The target is a single-stranded DNA-binding protein from a Bacteroidota bacterium.

Target sequence: MRGVNKVILMGNVGSDPEIQTLEGGIKLAKFRLATTEGIKDKNGNRITEWHNIVAWRFLGEFCLKYVHKGDLVFIEGRLRTHSWNDANNNKHYKTEVIADTVNIHSKKESPRNNSETSITASVEAPVEPGSSDQSDDLPF

Starting nanobody, numbered sequentially along the chain: QVQLVESGGGLVQAGGSLRLSCAASGFTISIYVMAWYRQAPGKEREWVAAIFARYGWTKYADSVKGRFTISRDNAKNTVYLQMNSLKPEDTAVYYCYVEARRDYWGQGTQVTVSA

Here is the predicted structure of the unmutated complex.
């Protein structure tokens, strides 16, 4: 390996992930992640940096199902920059973080049932009898 | 260095069962998506099953759903594929794969299902 390309982020998801399907049926999940800097500007406001997150294939399918707006997530990945020319032949660049791992720190107030270490951002956890079936037994 | 080593393949009669193992080294499987693929003679490699070990998320190709079960043992850094109700169509070389920055594949293990 020649050099290091590693990104580590922890921040809040800006909107639910969007799907992109490439030719050949390969799926991507895309979402934006906000990280707030410790440094304040001259007005006392913290600077928020937005990151374009891309997750491929099965990690992408996981993100589409379990990552939601507002979630606190930890991302490890790598930078990928691509470029194109617009109709006026001006060159543009977009840098994305290609996720290698995603760890979700749910924003749910989860004193509720700690289920099975509930690492599964789970698919259809059984609901309590007599309650709405909207309960979800997430681990954190 | 990342390595994936498959084992457990062999010859089995139709309707039988086999359990494949994939021992991983050079990384911790629990934070990645791991998968099984297979390649029959003269065909392209096709996906079989995937697991995200941290979350217990699993997904299966339609052709194996209900017959195959992917699982893991994080303490042994190992992924398994339990294959039940095997059919001759399941005959292939089975490969372990990790979804990461680059494609990492095991050497493959042969599964042969006789009629």
């Amino acid at each position: 390996m020649r050099g290091v390309n590693k990104v580590i982020l922890m921040g809040n998801v800006g909107s639910d992930p969007e799907i992109q399907t490439l030719e050949g049926g390969i799926k991507l999940a895309k979402f934006r992640l906000a990280t707030t800097e410790g440094i304040k500007d001259k007005n006392g406001n913290r600077i928020t940096e937005w990151h374009n997150i891309v997750a491929w294939r099965f990690l992408g399918e996981f993100c589409l199902k379990y990552v939601h707006k507002g979630d606190l997530v930890f991302i490890e990945g790598r930078l990928r920059t691509h470029s194109w020319n617009d109709a006026n032949n001006n060159k543009h660049y977009k840098t994305e973080v290609i996720a290698d791992t995603v760890n979700i720190h749910s924003k749910k107030e989860s004193p509720r049932n700690n289920s099975e270490t509930s690492i599964t951002a789970s698919v259809e956890a059984p609901v309590e009898p007599g309650s709405s079936d909207q309960s979800d037994d997430l681990p954190f | 260095q990342v390595q994936l080593v498959e084992s457990g393949g062999g010859l089995v009669q139709a309707g039988g069962s086999l359990r494949l193992s994939c021992a991983a080294s050079g990384f911790t499987i629990s934070i990645y998506v791991m998968a099984w693929y297979r390649q029959a003679p003269g065909k392209e490699r096709e996906w079989v099953a995937a697991i995200f070990a941290r979350y217990g998320w699993t997904k299966y190709a339609d052709s194996v759903k209900g017959r195959f079960t992917i699982s893991r043992d994080n303490a042994k850094n190992t992924v398994y594929l339990q294959m039940n109700s095997l059919k001759p169509e399941d005959t292939a070389v089975y490969y372990c794969y990790v979804e990461a920055r680059r494609d990492y594949w095991g050497q493959g293990t042969q599964v042969t299902v006789s009629a």

All structures and binding effects here are computed predictions, and none is an experimental finding.

## Candidate 1: V33I

V33I enlarges a valine in the binder's CDR1 loop that rests against target L59. The predicted binding call is a loss. I33 meets target F58 instead, and the nanobody adopts a different pose, suggesting that the extra methyl group doesn't fit the original arrangement.

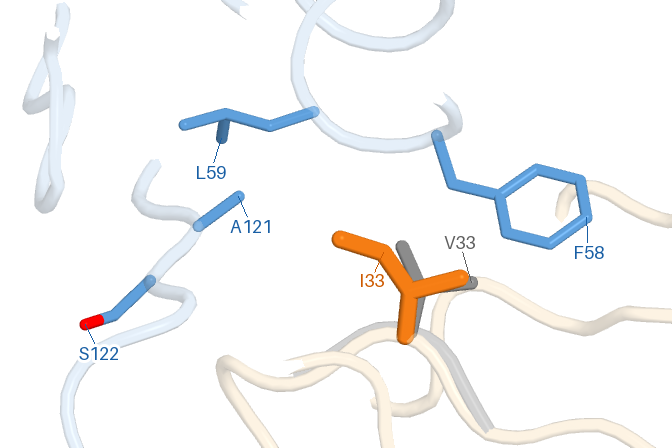
V33I near target F58 and L59, with the old binder overlaid on the new pose, the old side chain gray, the new one orange and target residues blue. Dashes in these pictures mark polar contacts in a single prediction; the discussion ignores those that don't recur across predictions.

## Candidate 2: W57K

W57K puts lysine in place of a CDR2 tryptophan that lies against target F58, F62 and Y66. The model suggests that this leaves affinity far lower than before. No reliable pose emerges, probably because a flexible, charged chain is a poor partner for these aromatic rings.

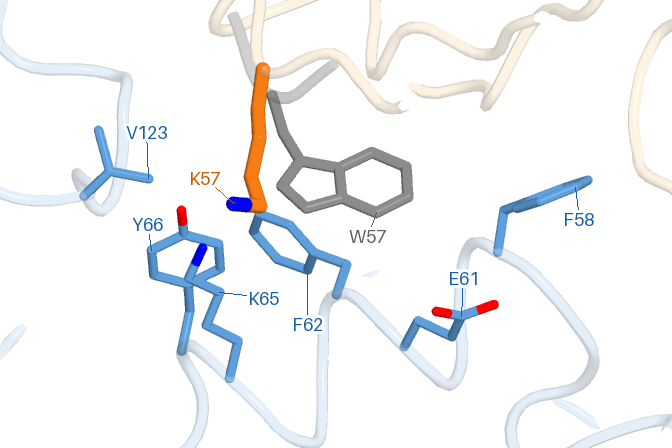
W57K overlaid on the earlier pose, beside target F58, F62 and Y66.

## Candidate 3: R54Q

R54Q shortens and neutralizes a CDR2 arginine that leans on target N103. This binder is predicted to bind more weakly than the starting design. The pose shifts and Q54 only grazes N103, so arginine's reach may matter.

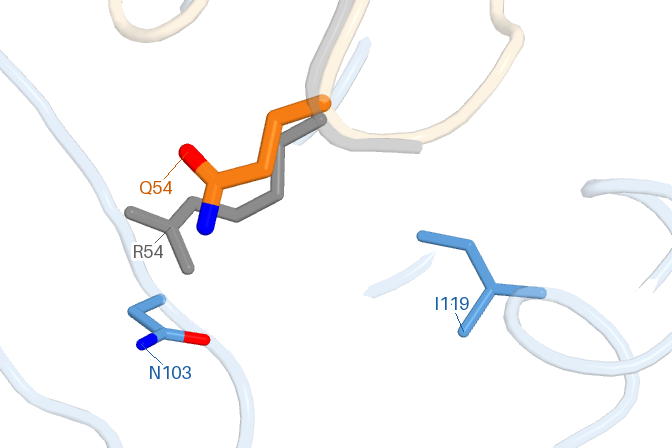
R54Q with target N103 and I119.

## Candidate 4: R101E

R101E reverses a charge in CDR3, where the arginine contacts target R78 and hydrogen-bonds through its backbone to target D100. The modelled complex seems far more loosely bound. The binder can't be placed with confidence, and repulsion between the new glutamate and D100 is a plausible cause.

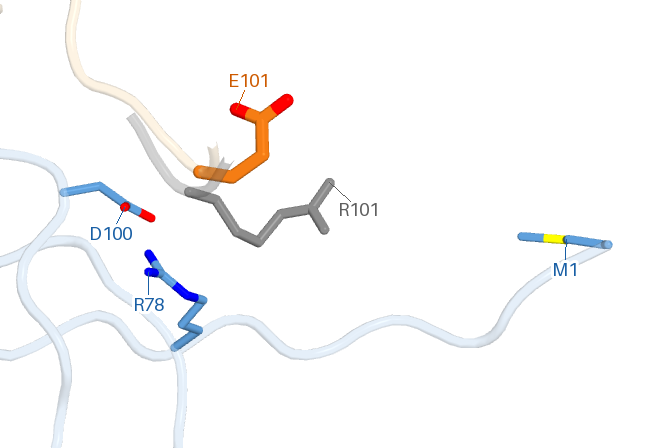
R101E with target R78 and D100.

## Candidate 5: Y32Q

Y32Q removes a CDR1 ring that sits against target T101. The prediction is a large loss of binding. There is no dependable pose to inspect, but glutamine likely lacks the broad packing surface that tyrosine offers.

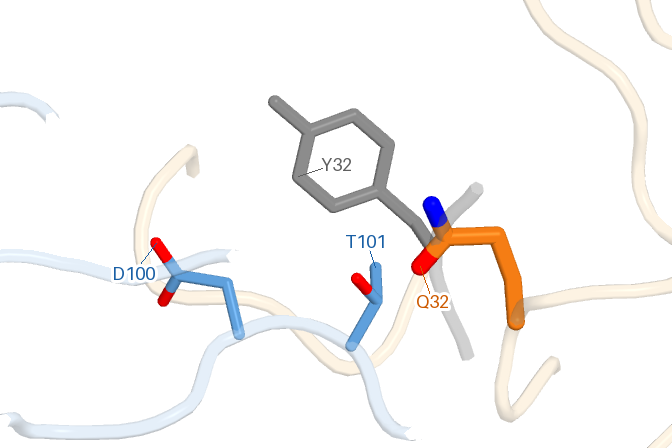
Y32Q beside target D100 and T101.

## Candidate 6: R101V

R101V swaps the arginine next to target R78 and D100 for a small hydrophobic residue. Computed affinity ends up lower than before. The binder moves, leaving V101 just brushing D100. Valine gives up length and positive charge without adding a negative one, which may be why it costs less than glutamate.

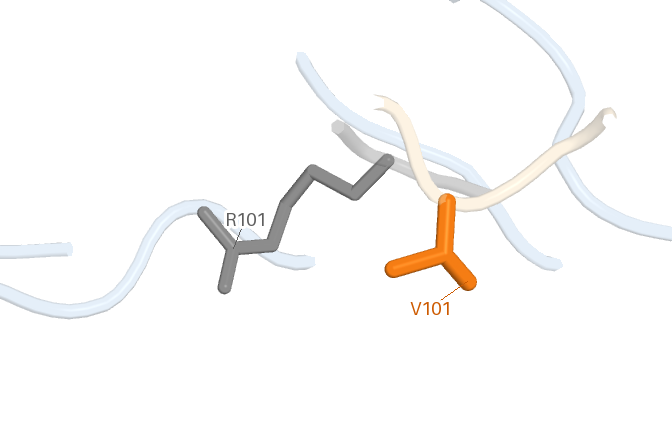
R101V with the old binder overlaid on the new pose and no target residue near enough to draw.

## Candidate 7: Y55H

Y55H changes a CDR2 tyrosine that touches target F62 and hydrogen-bonds to the target's N103 and I104 backbone. This candidate is expected to bind much more weakly than the starting design, still the best so far. Its pose is uncertain. Histidine is probably too short to supply both the packing and the hydrogen bonds.

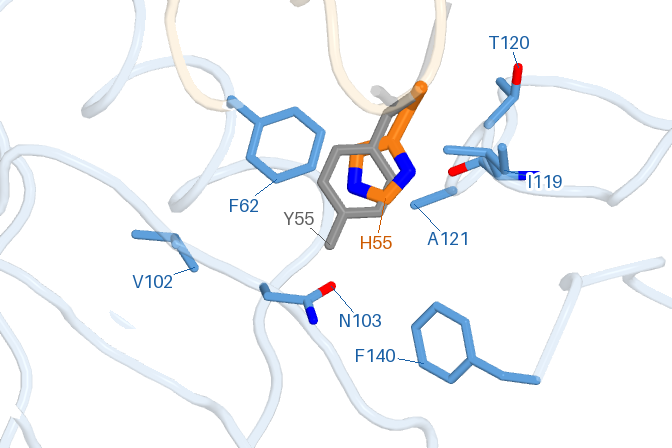
Y55H overlaid on the earlier pose, near target F62, V102 and N103.

## Candidate 8: F52H

F52H puts a smaller, more polar ring in CDR2, where phenylalanine contacts target L59 and F62. The modelled complex seems more tightly bound, and F52H is carried forward. H52 keeps only the F62 contact, while the pose adjusts and binder W57 picks up target E61. The smaller ring may let the loop settle better against the target's helix.

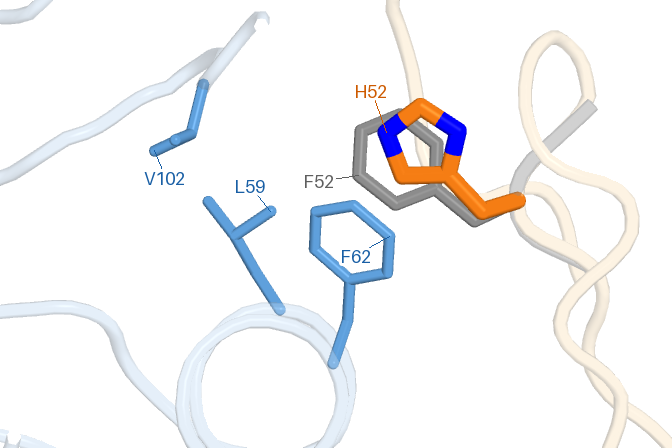
F52H near target L59, F62 and V102, with the old binder overlaid on the new pose.

## Candidate 9: A100R

A100R lengthens a CDR3 alanine that now rests on target D100. The predicted call for binding is a loss relative to the F52H design. Despite their opposite charges, the arginine hardly meets D100 in the shifted pose, perhaps because the spot suits only a small side chain.

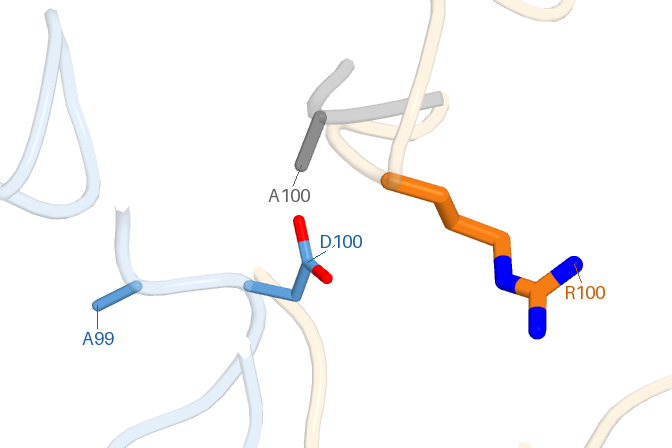
Binder replacement A100R beside target A99 and D100.

## Candidate 10: K59R

K59R keeps the charge of a CDR2 lysine that contacts target F58 and forms a salt bridge with target E61. The model puts affinity lower than before. R59 retains both interactions and binder W57 gains target K65, but the pose moves and binder E99 loses its hydrogen bonds to the backbone of target F58 and L59. That indirect cost likely outweighs the new contact.

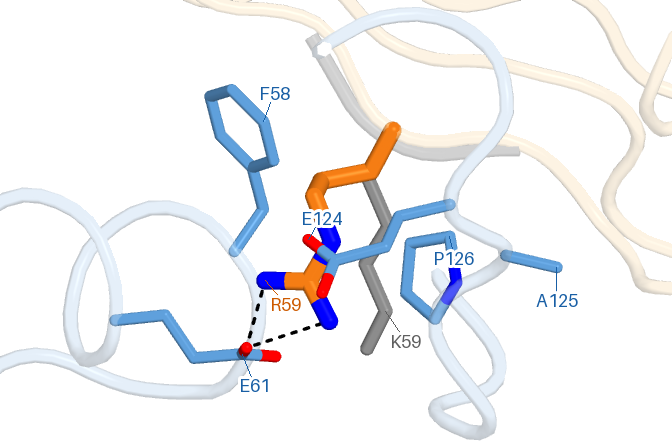
K59R near target F58 and E61, with the old binder overlaid on the new pose.

## Candidate 11: W57I

W57I replaces the tryptophan that now spans target F58, E61, F62 and Y66. This binder is predicted to hold more weakly than the best design so far. I57 reaches only F62 and Y66, and as the pose shifts, the binder's framework residue W47 loses F58. Hydrophobicity alone appears insufficient without tryptophan's breadth.

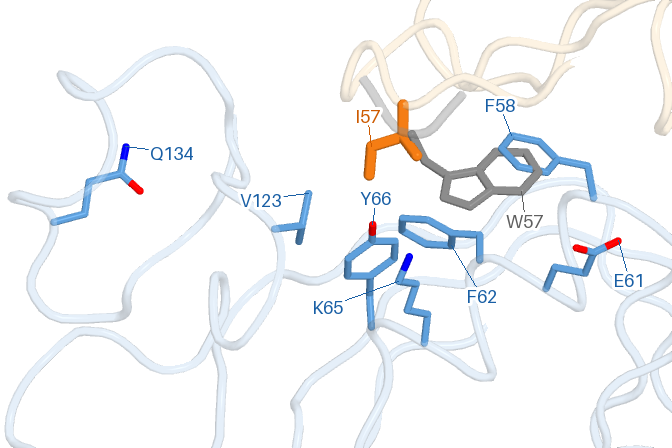
W57I among target F58, E61, F62 and Y66.

## Candidate 12: H52W

H52W brings a bulky double ring to the position where histidine touches target F62. The computed complex looks far looser. No trustworthy pose is found. Crowding is a reasonable guess, since the predictions here worsen from histidine to phenylalanine to tryptophan.

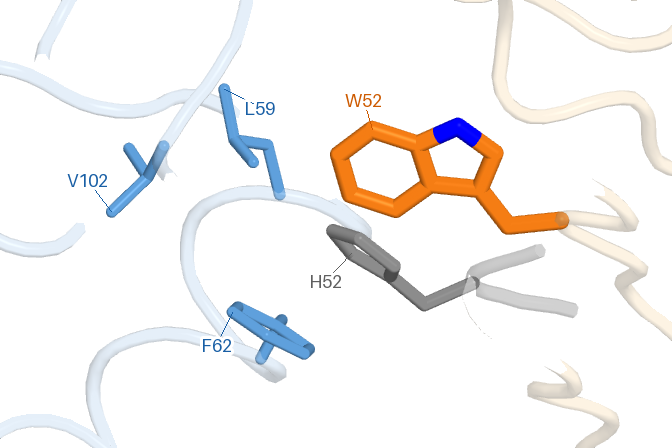
H52W with target L59, F62 and V102.

## Candidate 13: Y32I

Y32I exchanges the tyrosine against target T101 for a branched hydrophobic residue. The binding prediction is a loss. I32 still touches T101 in a shifted pose, so the contacts alone don't explain it. With glutamine also faring poorly, the flat ring may be what counts.

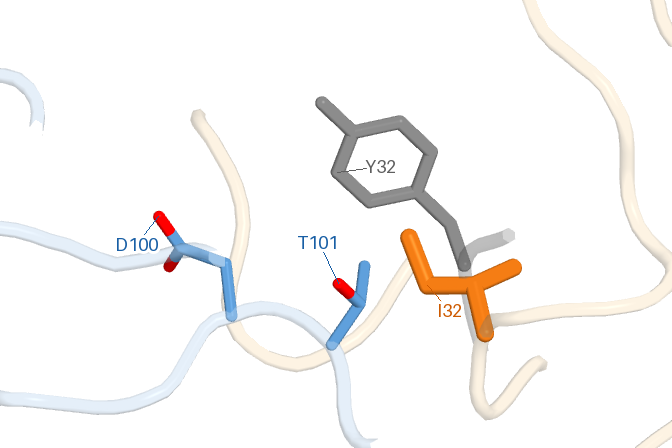
Y32I next to target D100 and T101.

## Candidate 14: E99Y

E99Y replaces a CDR3 glutamate that lies against target R57 and F58 and hydrogen-bonds to the backbone of F58 and L59. The model suggests lower affinity. Y99 bonds to target R78 instead. In the shifted pose, binder R101 gains a salt bridge with target D100, while binder A100 loses touch with that residue. The new interactions apparently don't repay the lost backbone bonds.

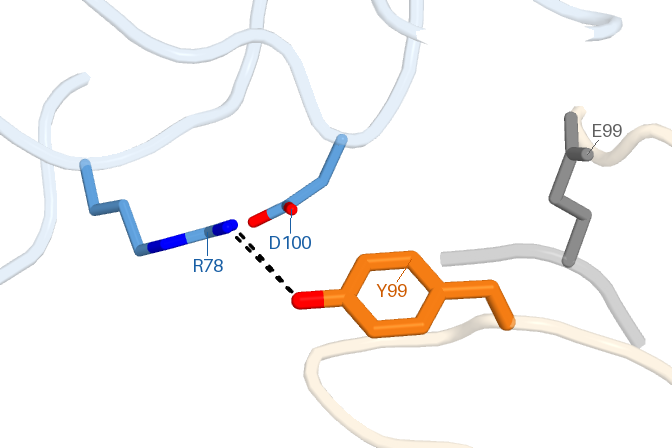
E99Y near target R78 and D100, with the old binder overlaid on the new pose.

## Candidate 15: I31P

I31P introduces proline into CDR1, where isoleucine contacts target T101. This binder is predicted to bind more strongly than the best design so far, so I31P joins F52H. The pose shifts, but P31 touches the same residue, leaving no obvious explanation in the contacts. Proline may stiffen the loop in a useful shape.

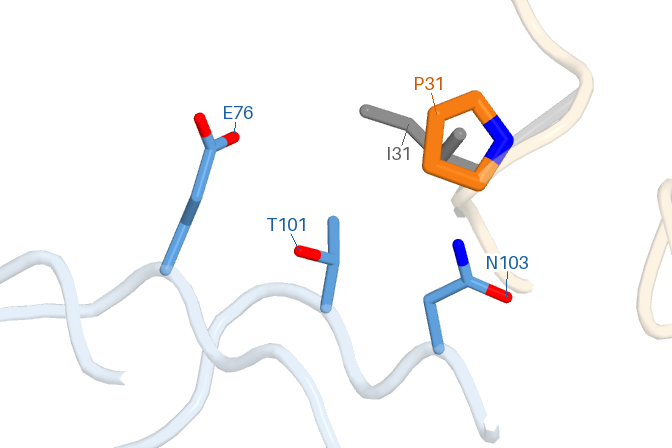
I31P with target E76, T101 and N103.

## Candidate 16: E99Q

E99Q neutralizes the glutamate that touches target R57 and bonds to the backbone of target F58 and L59. The modelled complex seems more tightly bound, and the replacement is kept.

Q99 preserves those bonds and adds one to the backbone of target W56, probably because an amide can donate hydrogen bonds as well as accept them. As the pose adjusts, binder Y55 reaches target Y66, binder Y97 bonds to target R57, and binder R101 bonds to the backbone of target N5. Binder A100 loses its contact with target D100.

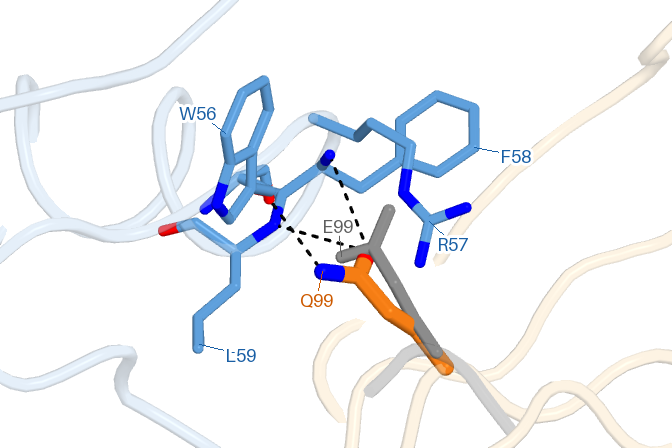
E99Q with target W56, R57, F58 and L59.

## What this target wants

The best design overall is I31P+F52H+E99Q, predicted to bind far better than the starting nanobody.

Its sequence: QVQLVESGGGLVQAGGSLRLSCAASGFTISPYVMAWYRQAPGKEREWVAAIHARYGWTKYADSVKGRFTISRDNAKNTVYLQMNSLKPEDTAVYYCYVQARRDYWGQGTQVTVSA

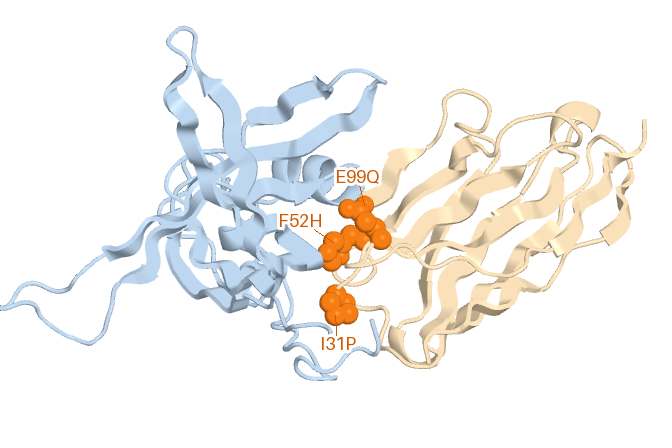
The whole final complex, with the target pale blue, the binder pale orange and the side chains of I31P+F52H+E99Q as orange spheres.

The predictions favor broad aromatic cover for the target's helical patch of F58, L59, F62 and Y66. Binder W57 and Y55 supply it, supported by V33, W47 and A50. Bigger isn't always better there: position 33 prefers valine to isoleucine, and position 52 does best with the smallest ring tried.

Around that patch, they favor well-placed polar groups. Binder Q99 bonds to the target backbone, Y55 bonds to target N103 and I104, and K59 and D103 form salt bridges with target E61 and R57, respectively. Along the target's strands, the preferred binder residues are long arginines at 54 and 101, facing N103 and D100, and P31 and Y32 against T101.

The changes to avoid, by these predictions, are giving up the large rings at binder positions 32, 55 and 57, adding bulk at 33, 52, 99 or 100, and putting a negative charge at 101. Even a conservative replacement like K59R can keep its own salt bridge while costing hydrogen bonds elsewhere.